# Side-chain changes in a minibinder against a DUF5333 protein

The starting design was a helical minibinder of 72 residues, modelled against a largely helical surface of a bacterial DUF5333 domain-containing protein. All structures and effects on binding were computed predictions, not measurements.

Target sequence: MKTLFASALTAAILAQPVLALEPLAQEKYINDRLIAARIADRVRRTCPSIDGRILYAYGEARKLKSYARKKGYSANEIDAFLDSKPDKKRIYAIAEDYLSRNGATQDDPESYCRIGRAEIEKNTIIGSLLVAK

Starting design: EKLTAEEVLEFLESFGEGAERFMILVRMVFGEENVKNPKTFAKFLVEQFKDDPEGLREFLEEFKEDAEALKQ

Folding the sequences together gives this model.
């Protein structure tokens, strides 16, 4: 009987290292980069003097997917998250808030250009996805 | 040496169900309006790479590798 308690405790201890994954919606590295990508997309679509670095952006998305796989998320989990309407809505809202806080005005494309140029100059994640014409 | 939107579309459609999985990633990167369906995406790619036909071919090769990996 006493040996059964030791076995159960050992199994519980071994299970704990496998349970380290947070939900994808809370994974900071991934969400920060999706938010940055959305901000960059809004800048390139609105500012006529800034283009998106399309090949580079795709490569970064592939790396992000690989990062998630290596961290332990399944392919189906990742695909479901990327296609999740609630998660897209949250990410888009954060991106719009960032743009607004940094001076973006819907009726002024130049306000987006100023943001994009600043991000490029500072070599931020957002700026790394953009190139000035 | 330029690819047409029809040629790009035929390439994208060659993956069937695999093409749909690719569109998930692409929508997050390029925005849903540009990649609503494979036809819209093909037109978007041709326009974005109009001055860089070799870049478009490189992108499509990366896309092909991703499609083959996702069939698992």

On the binder's second helix, Ile24, Leu25, Met28, Val29 and Phe30 covered a patch that included target Leu34, Ile54, Ala57, Ala61 and Leu82, while Arg21 paired with target Asp79. The following loop reached target Arg45 and Lys88, the third helix met target Arg44 and Ile54, and the fourth lay along target Leu55, Tyr58 and Arg62.

Each variant was compared with its parent, the best design up to that point. Residues belong to the binder unless assigned to the target.

## 1. Positions 29 and 44

When Val29 to Asn and Phe44 to Thr were introduced, predicted binding weakened. Val29 had rested on target Ala57 and Ala61, and Phe44 on target Arg44. The variant could not be placed reliably, but a polar amide probably suited the two alanines poorly, and threonine offered less packing surface than a ring.

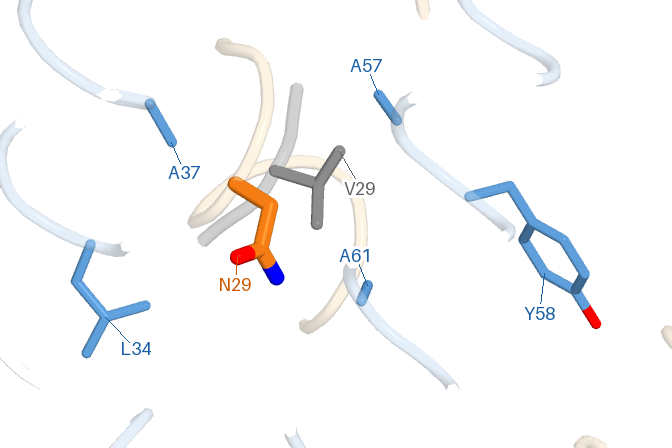
Val29 to Asn near target Ala57 and Ala61, with the old side chain gray, the new one orange and target residues blue. The close-ups each come from a single predicted structure, whose polar contacts are dashed; some don't hold up in repeat predictions, and the text doesn't count them.

## 2. Positions 21 and 27

For the variant with Arg21 to Ser and Arg27 to Tyr, computed affinity declined. Arg21 had formed a hydrogen bond to target Asn76 and a salt bridge to target Asp79, whereas Arg27 only grazed target Asp83. No dependable pose emerged, though short, neutral serine could not have kept that bridge.

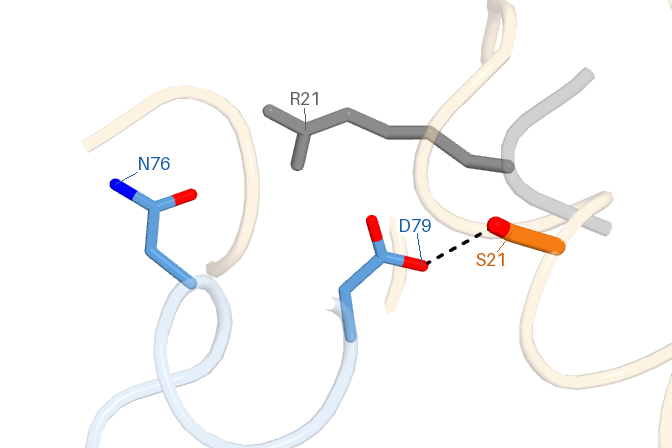
Arg21 to Ser beside target Asn76 and Asp79.

## 3. Positions 30 and 44

With Phe30 to Ile and Phe44 to Ile, predicted binding moved downward. The rings had lain against target Ile54 and Arg44, respectively. The new arrangement was uncertain; isoleucine, shorter and branched near the backbone, may have filled these spaces less well.

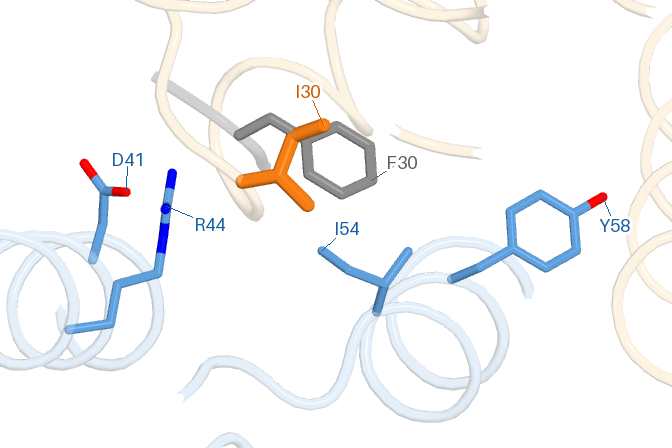
Phe30 to Ile near target Ile54 and Tyr58.

## 4. Positions 24 and 66

The variant carrying Ile24 to Tyr and Asp66 to Tyr was modelled as a compromised binder. Ile24 had nestled against target Asp79, Leu82 and Asp83, while Asp66 hydrogen-bonded to target Tyr58 and paired with target Arg62. Crowding and loss of that charge pair were plausible causes, although the pose was unresolved.

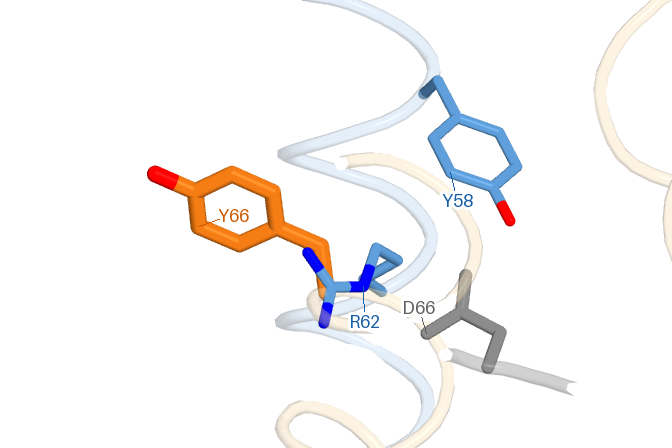
Asp66 to Tyr, laid onto the parent's pose, with target Tyr58 and Arg62.

## 5. Positions 30 and 58

In a word, the prediction for Phe30 to Leu with Glu58 to Gln was better. Leu30 kept the contact with target Ile54, and Gln58 settled against target Leu55, which glutamate had scarcely reached. A neutral amide may have been easier to seat beside that nonpolar residue. Met28 gained target Ile91, and Asn34 added hydrogen bonds to target Asp41 and Arg44, though Glu33 lost its bridge to target Arg45. Both changes were carried forward.

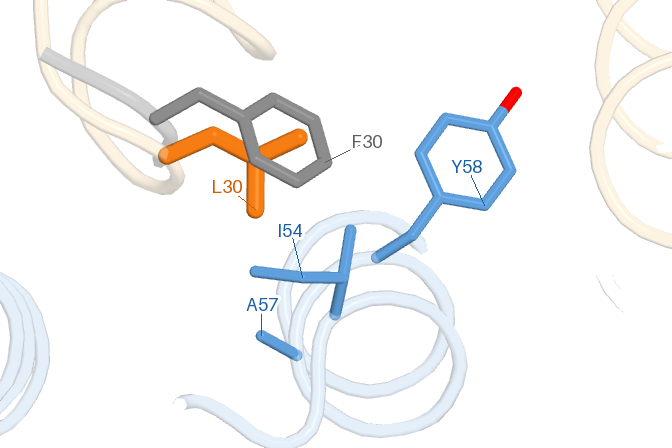
Phe30 to Leu among target Ile54, Ala57 and Tyr58.

## 6. Positions 25 and 63

As for Leu25 to Lys with Phe63 to Tyr, predicted binding became far worse. Leu25 had sat among target Ala61, Lys65 and Leu82, and Phe63 had brushed target Tyr58. The complex was poorly defined, but lysine would presumably have buried a positive charge close to another.

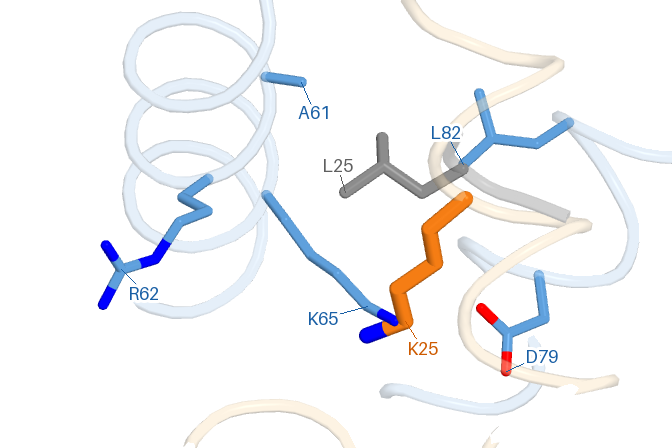
Leu25 to Lys, laid onto the parent's pose, with target Ala61, Lys65 and Leu82.

## 7. Positions 30 and 34

When Leu30 to Val and Asn34 to Arg entered the parent, computed binding weakened sharply. Leu30 had touched target Ile54, and Asn34 had hydrogen-bonded to target Asp41, Arg44 and Arg45. No trustworthy placement resulted. Valine may have fallen short, while the new arginine risked repulsion from those on the target.

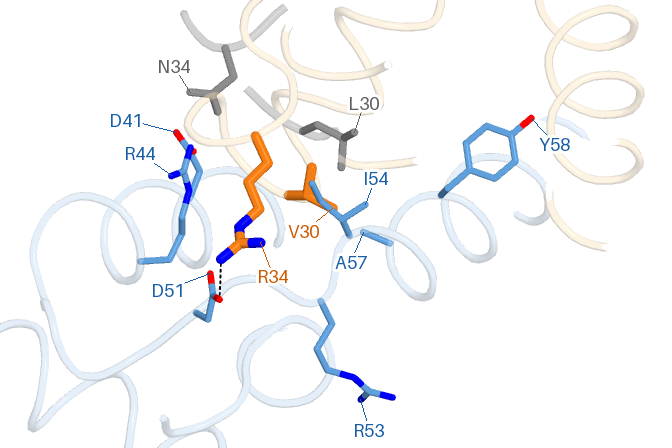
Leu30 to Val and Asn34 to Arg, with target Asp41, Arg44 and Ile54.

## 8. Positions 33 and 44

For Glu33 to Lys with Phe44 to Gln, predicted affinity fell steeply. Glu33 had paired with target Arg38, despite lying near target Asp41, and Phe44 had covered target Arg44 and Ile54. The geometry was unsettled, but reversing a charge in this arginine-rich region and removing a nonpolar ring could both have contributed.

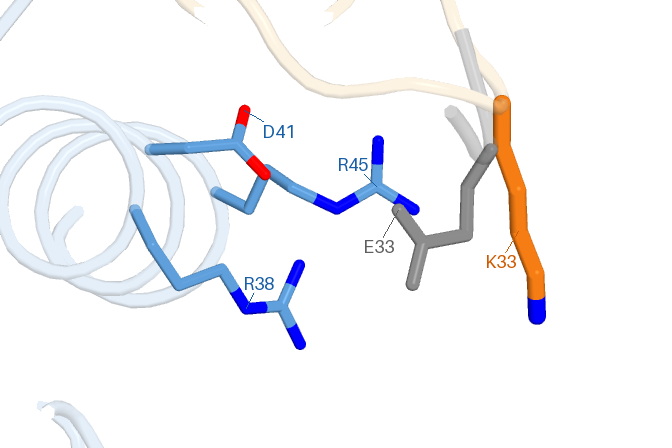
Glu33 to Lys near target Arg38, Asp41 and Arg45.

## 9. Positions 15 and 30

Phe15 to Tyr with Leu30 to Phe sent predicted binding downward. Phe15, on the first helix, had made no lasting contact with the target, while Leu30 had met target Ile54. The result was compatible with a preference for leucine, but without a reliable structure the contacts could not explain it.

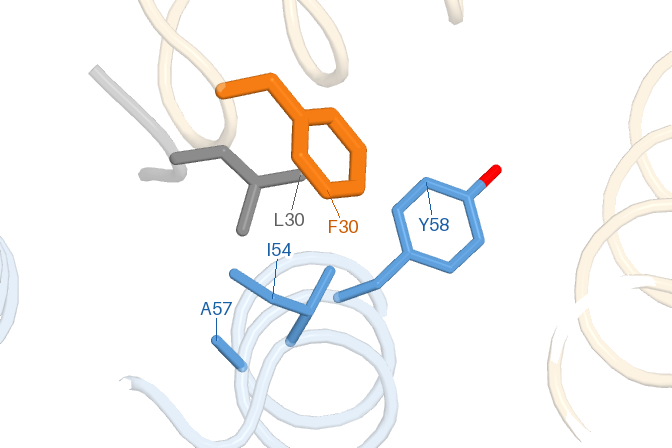
Leu30 to Phe beside target Ile54, Ala57 and Tyr58.

## 10. Positions 32 and 62

The variant with Glu32 to Arg and Glu62 to Leu behaved as a weaker binder in the prediction. Each change removed a salt-bridge partner, Glu32 for target Lys88 and Glu62 for target Arg62. Arg32 may also have repelled that lysine, although its placement was uncertain.

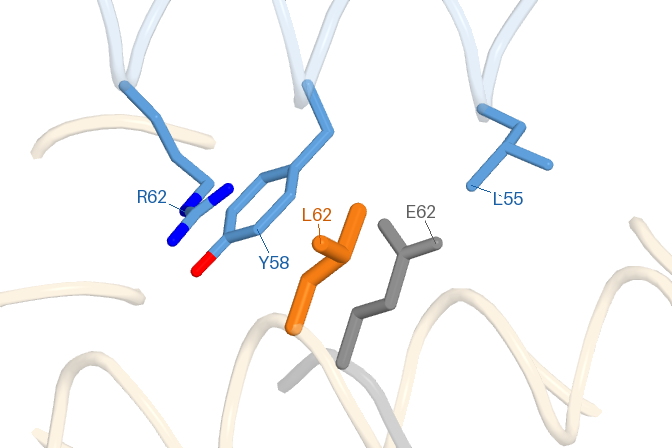
Glu62 to Leu near target Leu55, Tyr58 and Arg62.

## 11. Positions 26 and 62

The computed verdict on Val26 to Leu with Glu62 to Leu was far better. Leu26 retained valine's contact with target Tyr58. Leu62 gave up the bridge to target Arg62 to lie against the same tyrosine, which also made backbone hydrogen bonds with Leu62 and Phe63. Enclosing this ring apparently outweighed losing both the bridge and the bond from Arg21 to target Asn76.

Both changes were kept. Since variant 10 also contained Leu62, the accompanying change evidently mattered.

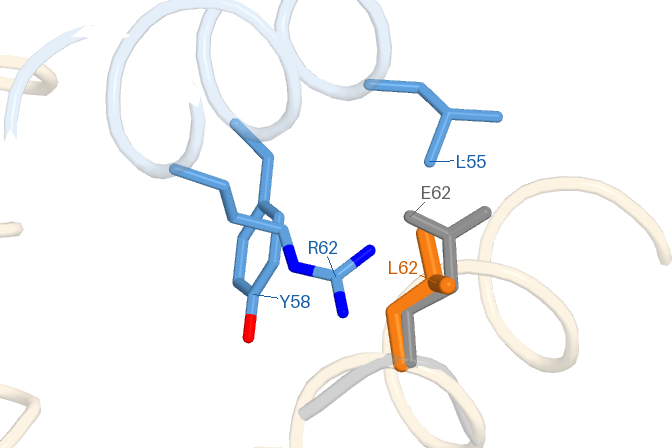
Glu62 to Leu with target Leu55, Tyr58 and Arg62.

## 12. Positions 25 and 65

In the case of Leu25 to Tyr and Glu65 to Gly, predicted binding worsened. Tyr25 still met target Ala61, Lys65 and Leu82, adding hydrogen bonds to the backbone of the first two, while Gly65 lost a marginal contact with target Arg62. Ile24, Val29 and Leu30 parted from target Leu82, Ala57 and Ile54, respectively. The ring may have displaced the second helix, and glycine may have loosened the fourth.

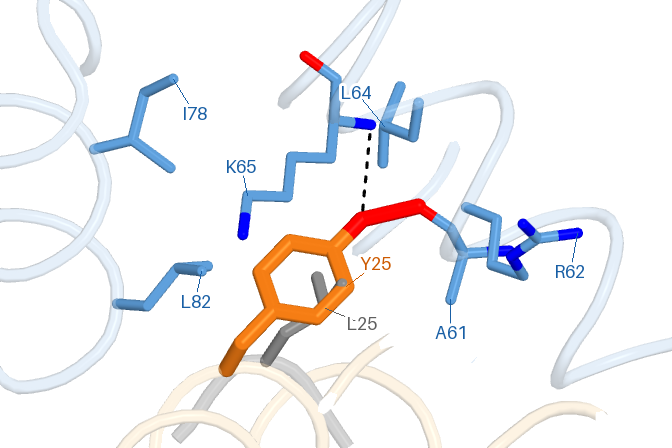
Leu25 to Tyr among target Ala61, Lys65 and Leu82.

## 13. Positions 26 and 66

Introducing Leu26 to Met and Asp66 to Val greatly weakened modelled binding. Both parent residues had pressed against target Tyr58, with Asp66 also hydrogen-bonding to it and bridging to target Arg62. A valine side chain could supply neither polar interaction, a likely cost, although no clear pose was obtained.

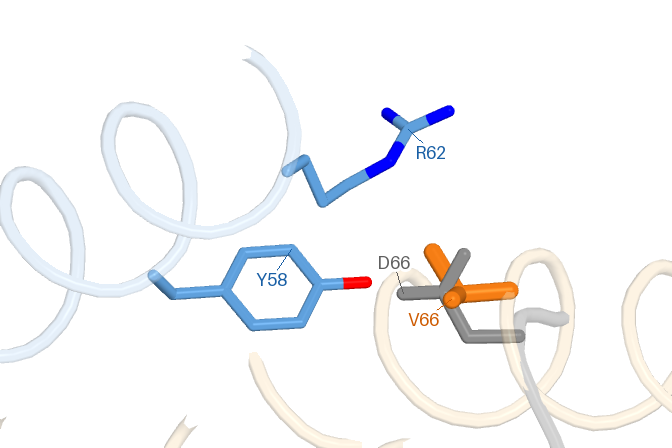
Asp66 to Val beside target Tyr58 and Arg62.

## 14. Positions 29 and 30

For Val29 to Ile with Leu30 to Phe, expected affinity declined. Ile29 kept target Ala61 but lost target Ala57. Phe30 extended beyond target Ile54 to target Ala57 and Tyr58, and made a backbone hydrogen bond with target Arg45. Meanwhile, Glu33 switched from target Arg38 to target Arg45, and Asn34 lost its bonds to target Asp41 and Arg44. The added bulk may have gained local contact at the loop's expense.

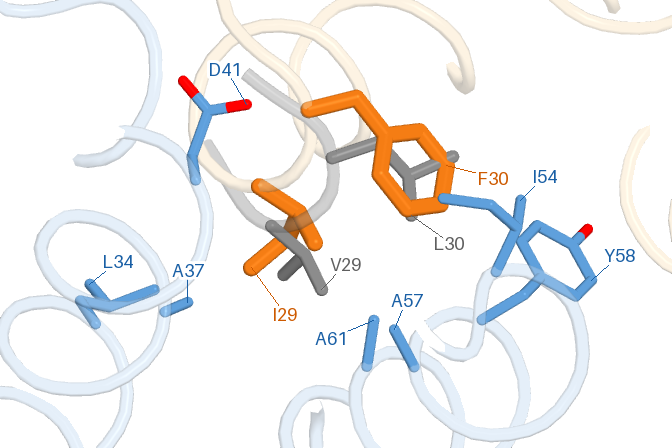
Leu30 to Phe and Val29 to Ile, with target Ile54, Ala57, Tyr58 and Ala61.

## 15. Positions 26 and 32

With Leu26 to Tyr and Glu32 to Gln, predicted binding turned sharply downward. Leu26 had adjoined target Tyr58, while Glu32 paired with target Lys88 and hydrogen-bonded to target Tyr92. The binding mode was unclear, but tyrosine may have crowded the target's ring, and glutamine lacked the charge for a salt bridge.

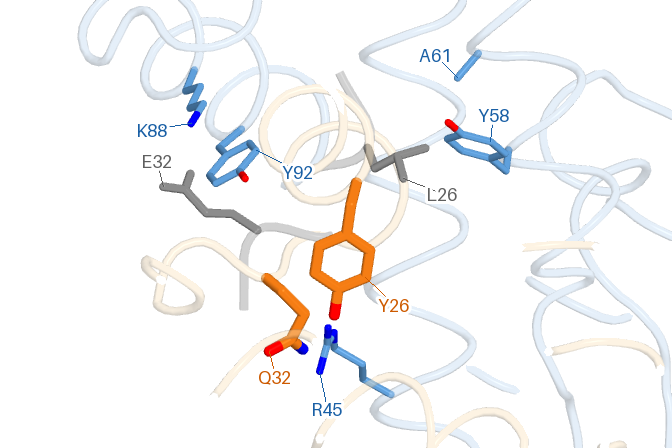
Glu32 to Gln and Leu26 to Tyr, with target Tyr58, Lys88 and Tyr92.

## 16. Positions 25 and 29

The variant with Leu25 to Ile and Val29 to Met was modelled as a much improved binder. Ile25 preserved contacts with target Ala61, Lys65 and Leu82. Met29 kept target Ala61 and exchanged target Ala57 for target Ala37 and Glu60, suggesting that its long, flexible chain filled space beyond valine's reach. Leu30 picked up target Ala57 and Phe22 met target Lys65, though Asn34 lost its bond to target Arg44. Both changes passed into the new parent.

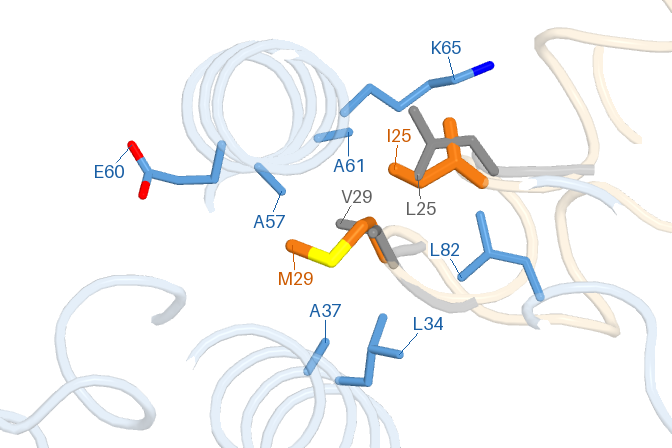
Val29 to Met and Leu25 to Ile, with target Ala37, Glu60, Ala61, Lys65 and Leu82.

## 17. Positions 21 and 25

Put briefly, Arg21 to Asn with Ile25 to Leu was predicted to be far worse. Asn21 only skimmed target Asp79, where arginine had formed a salt bridge. Leu25 touched the same residues as isoleucine, but Phe22 lost target Lys65. Either the missing charge pair or altered packing could have been responsible.

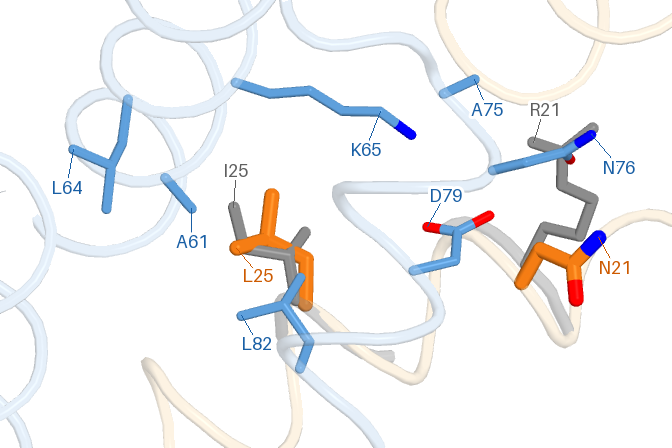
Ile25 to Leu and Arg21 to Asn, with target Ala61, Lys65, Asp79 and Leu82.

## 18. Positions 24 and 25

When it came to Ile24 to Arg with Ile25 to Tyr, computed binding became much worse. Arg24 traded packing against target Asp79, Leu82 and Asp83 for a salt bridge to the last, and Tyr25 exchanged target Ala61 for target Ile78. Met28, Leu30 and Asp66 lost packing with target Leu82, Ile54 and Tyr58, respectively. Gains elsewhere, including Met29 against target Leu34, apparently could not offset the disturbed fit.

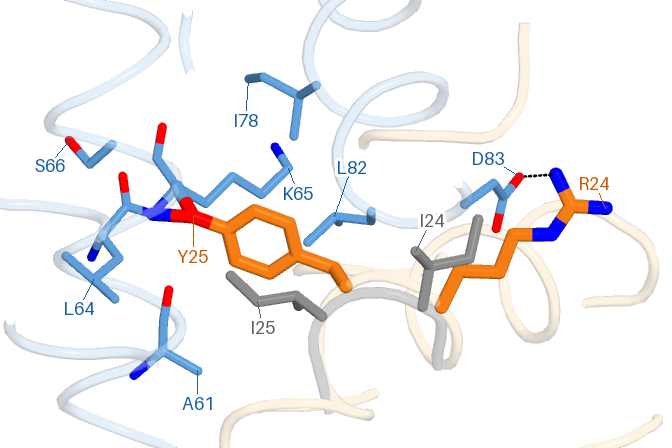
Ile25 to Tyr and Ile24 to Arg, with target Lys65, Ile78, Leu82 and Asp83.

## The best design and the target's preferences

Variant 16 was the best overall, with far better predicted binding than the start. It carried Leu25 to Ile, Val26 to Leu, Val29 to Met, Phe30 to Leu, Glu58 to Gln and Glu62 to Leu. These arrived in pairs, so none could be credited alone.

Final design: EKLTAEEVLEFLESFGEGAERFMIILRMMLGEENVKNPKTFAKFLVEQFKDDPEGLRQFLELFKEDAEALKQ

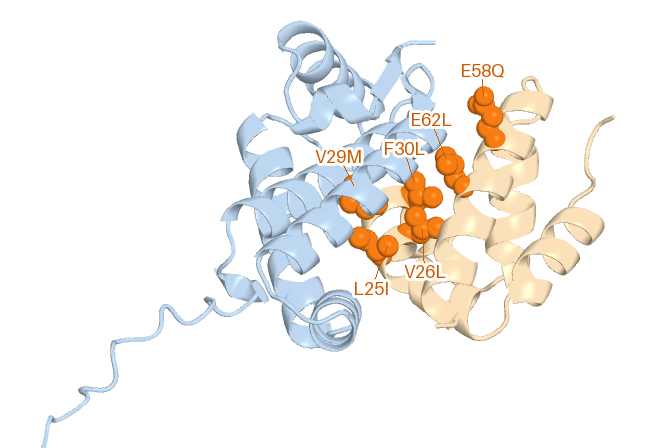
The final complex, with the target pale blue, the binder pale orange and side chains differing from the start as orange spheres.

The predictions favored a largely aliphatic face on the second helix: Ile24, Ile25 and Met28 around target Leu82, flexible Met29 reaching target Ala37, and Leu30 against target Ile54, alongside the third helix's Phe44 and Phe49. They also favored surrounding target Tyr58 with nonpolar Phe22, Leu26, Phe59, Leu62 and Phe63, with neutral Gln58 beside target Leu55.

Around this core, the preferred designs kept complementary polar groups: Arg21 for target Asp79, Glu32 for target Lys88, Glu33 and Asn34 for the region around target Arg45, and Asp66 for target Arg62. The predictions disfavored variants that removed these partners, made the loop more positive, replaced Phe44, put charged or polar residues at positions 24, 25 or 29, or placed bulky tyrosine at positions 24 to 26.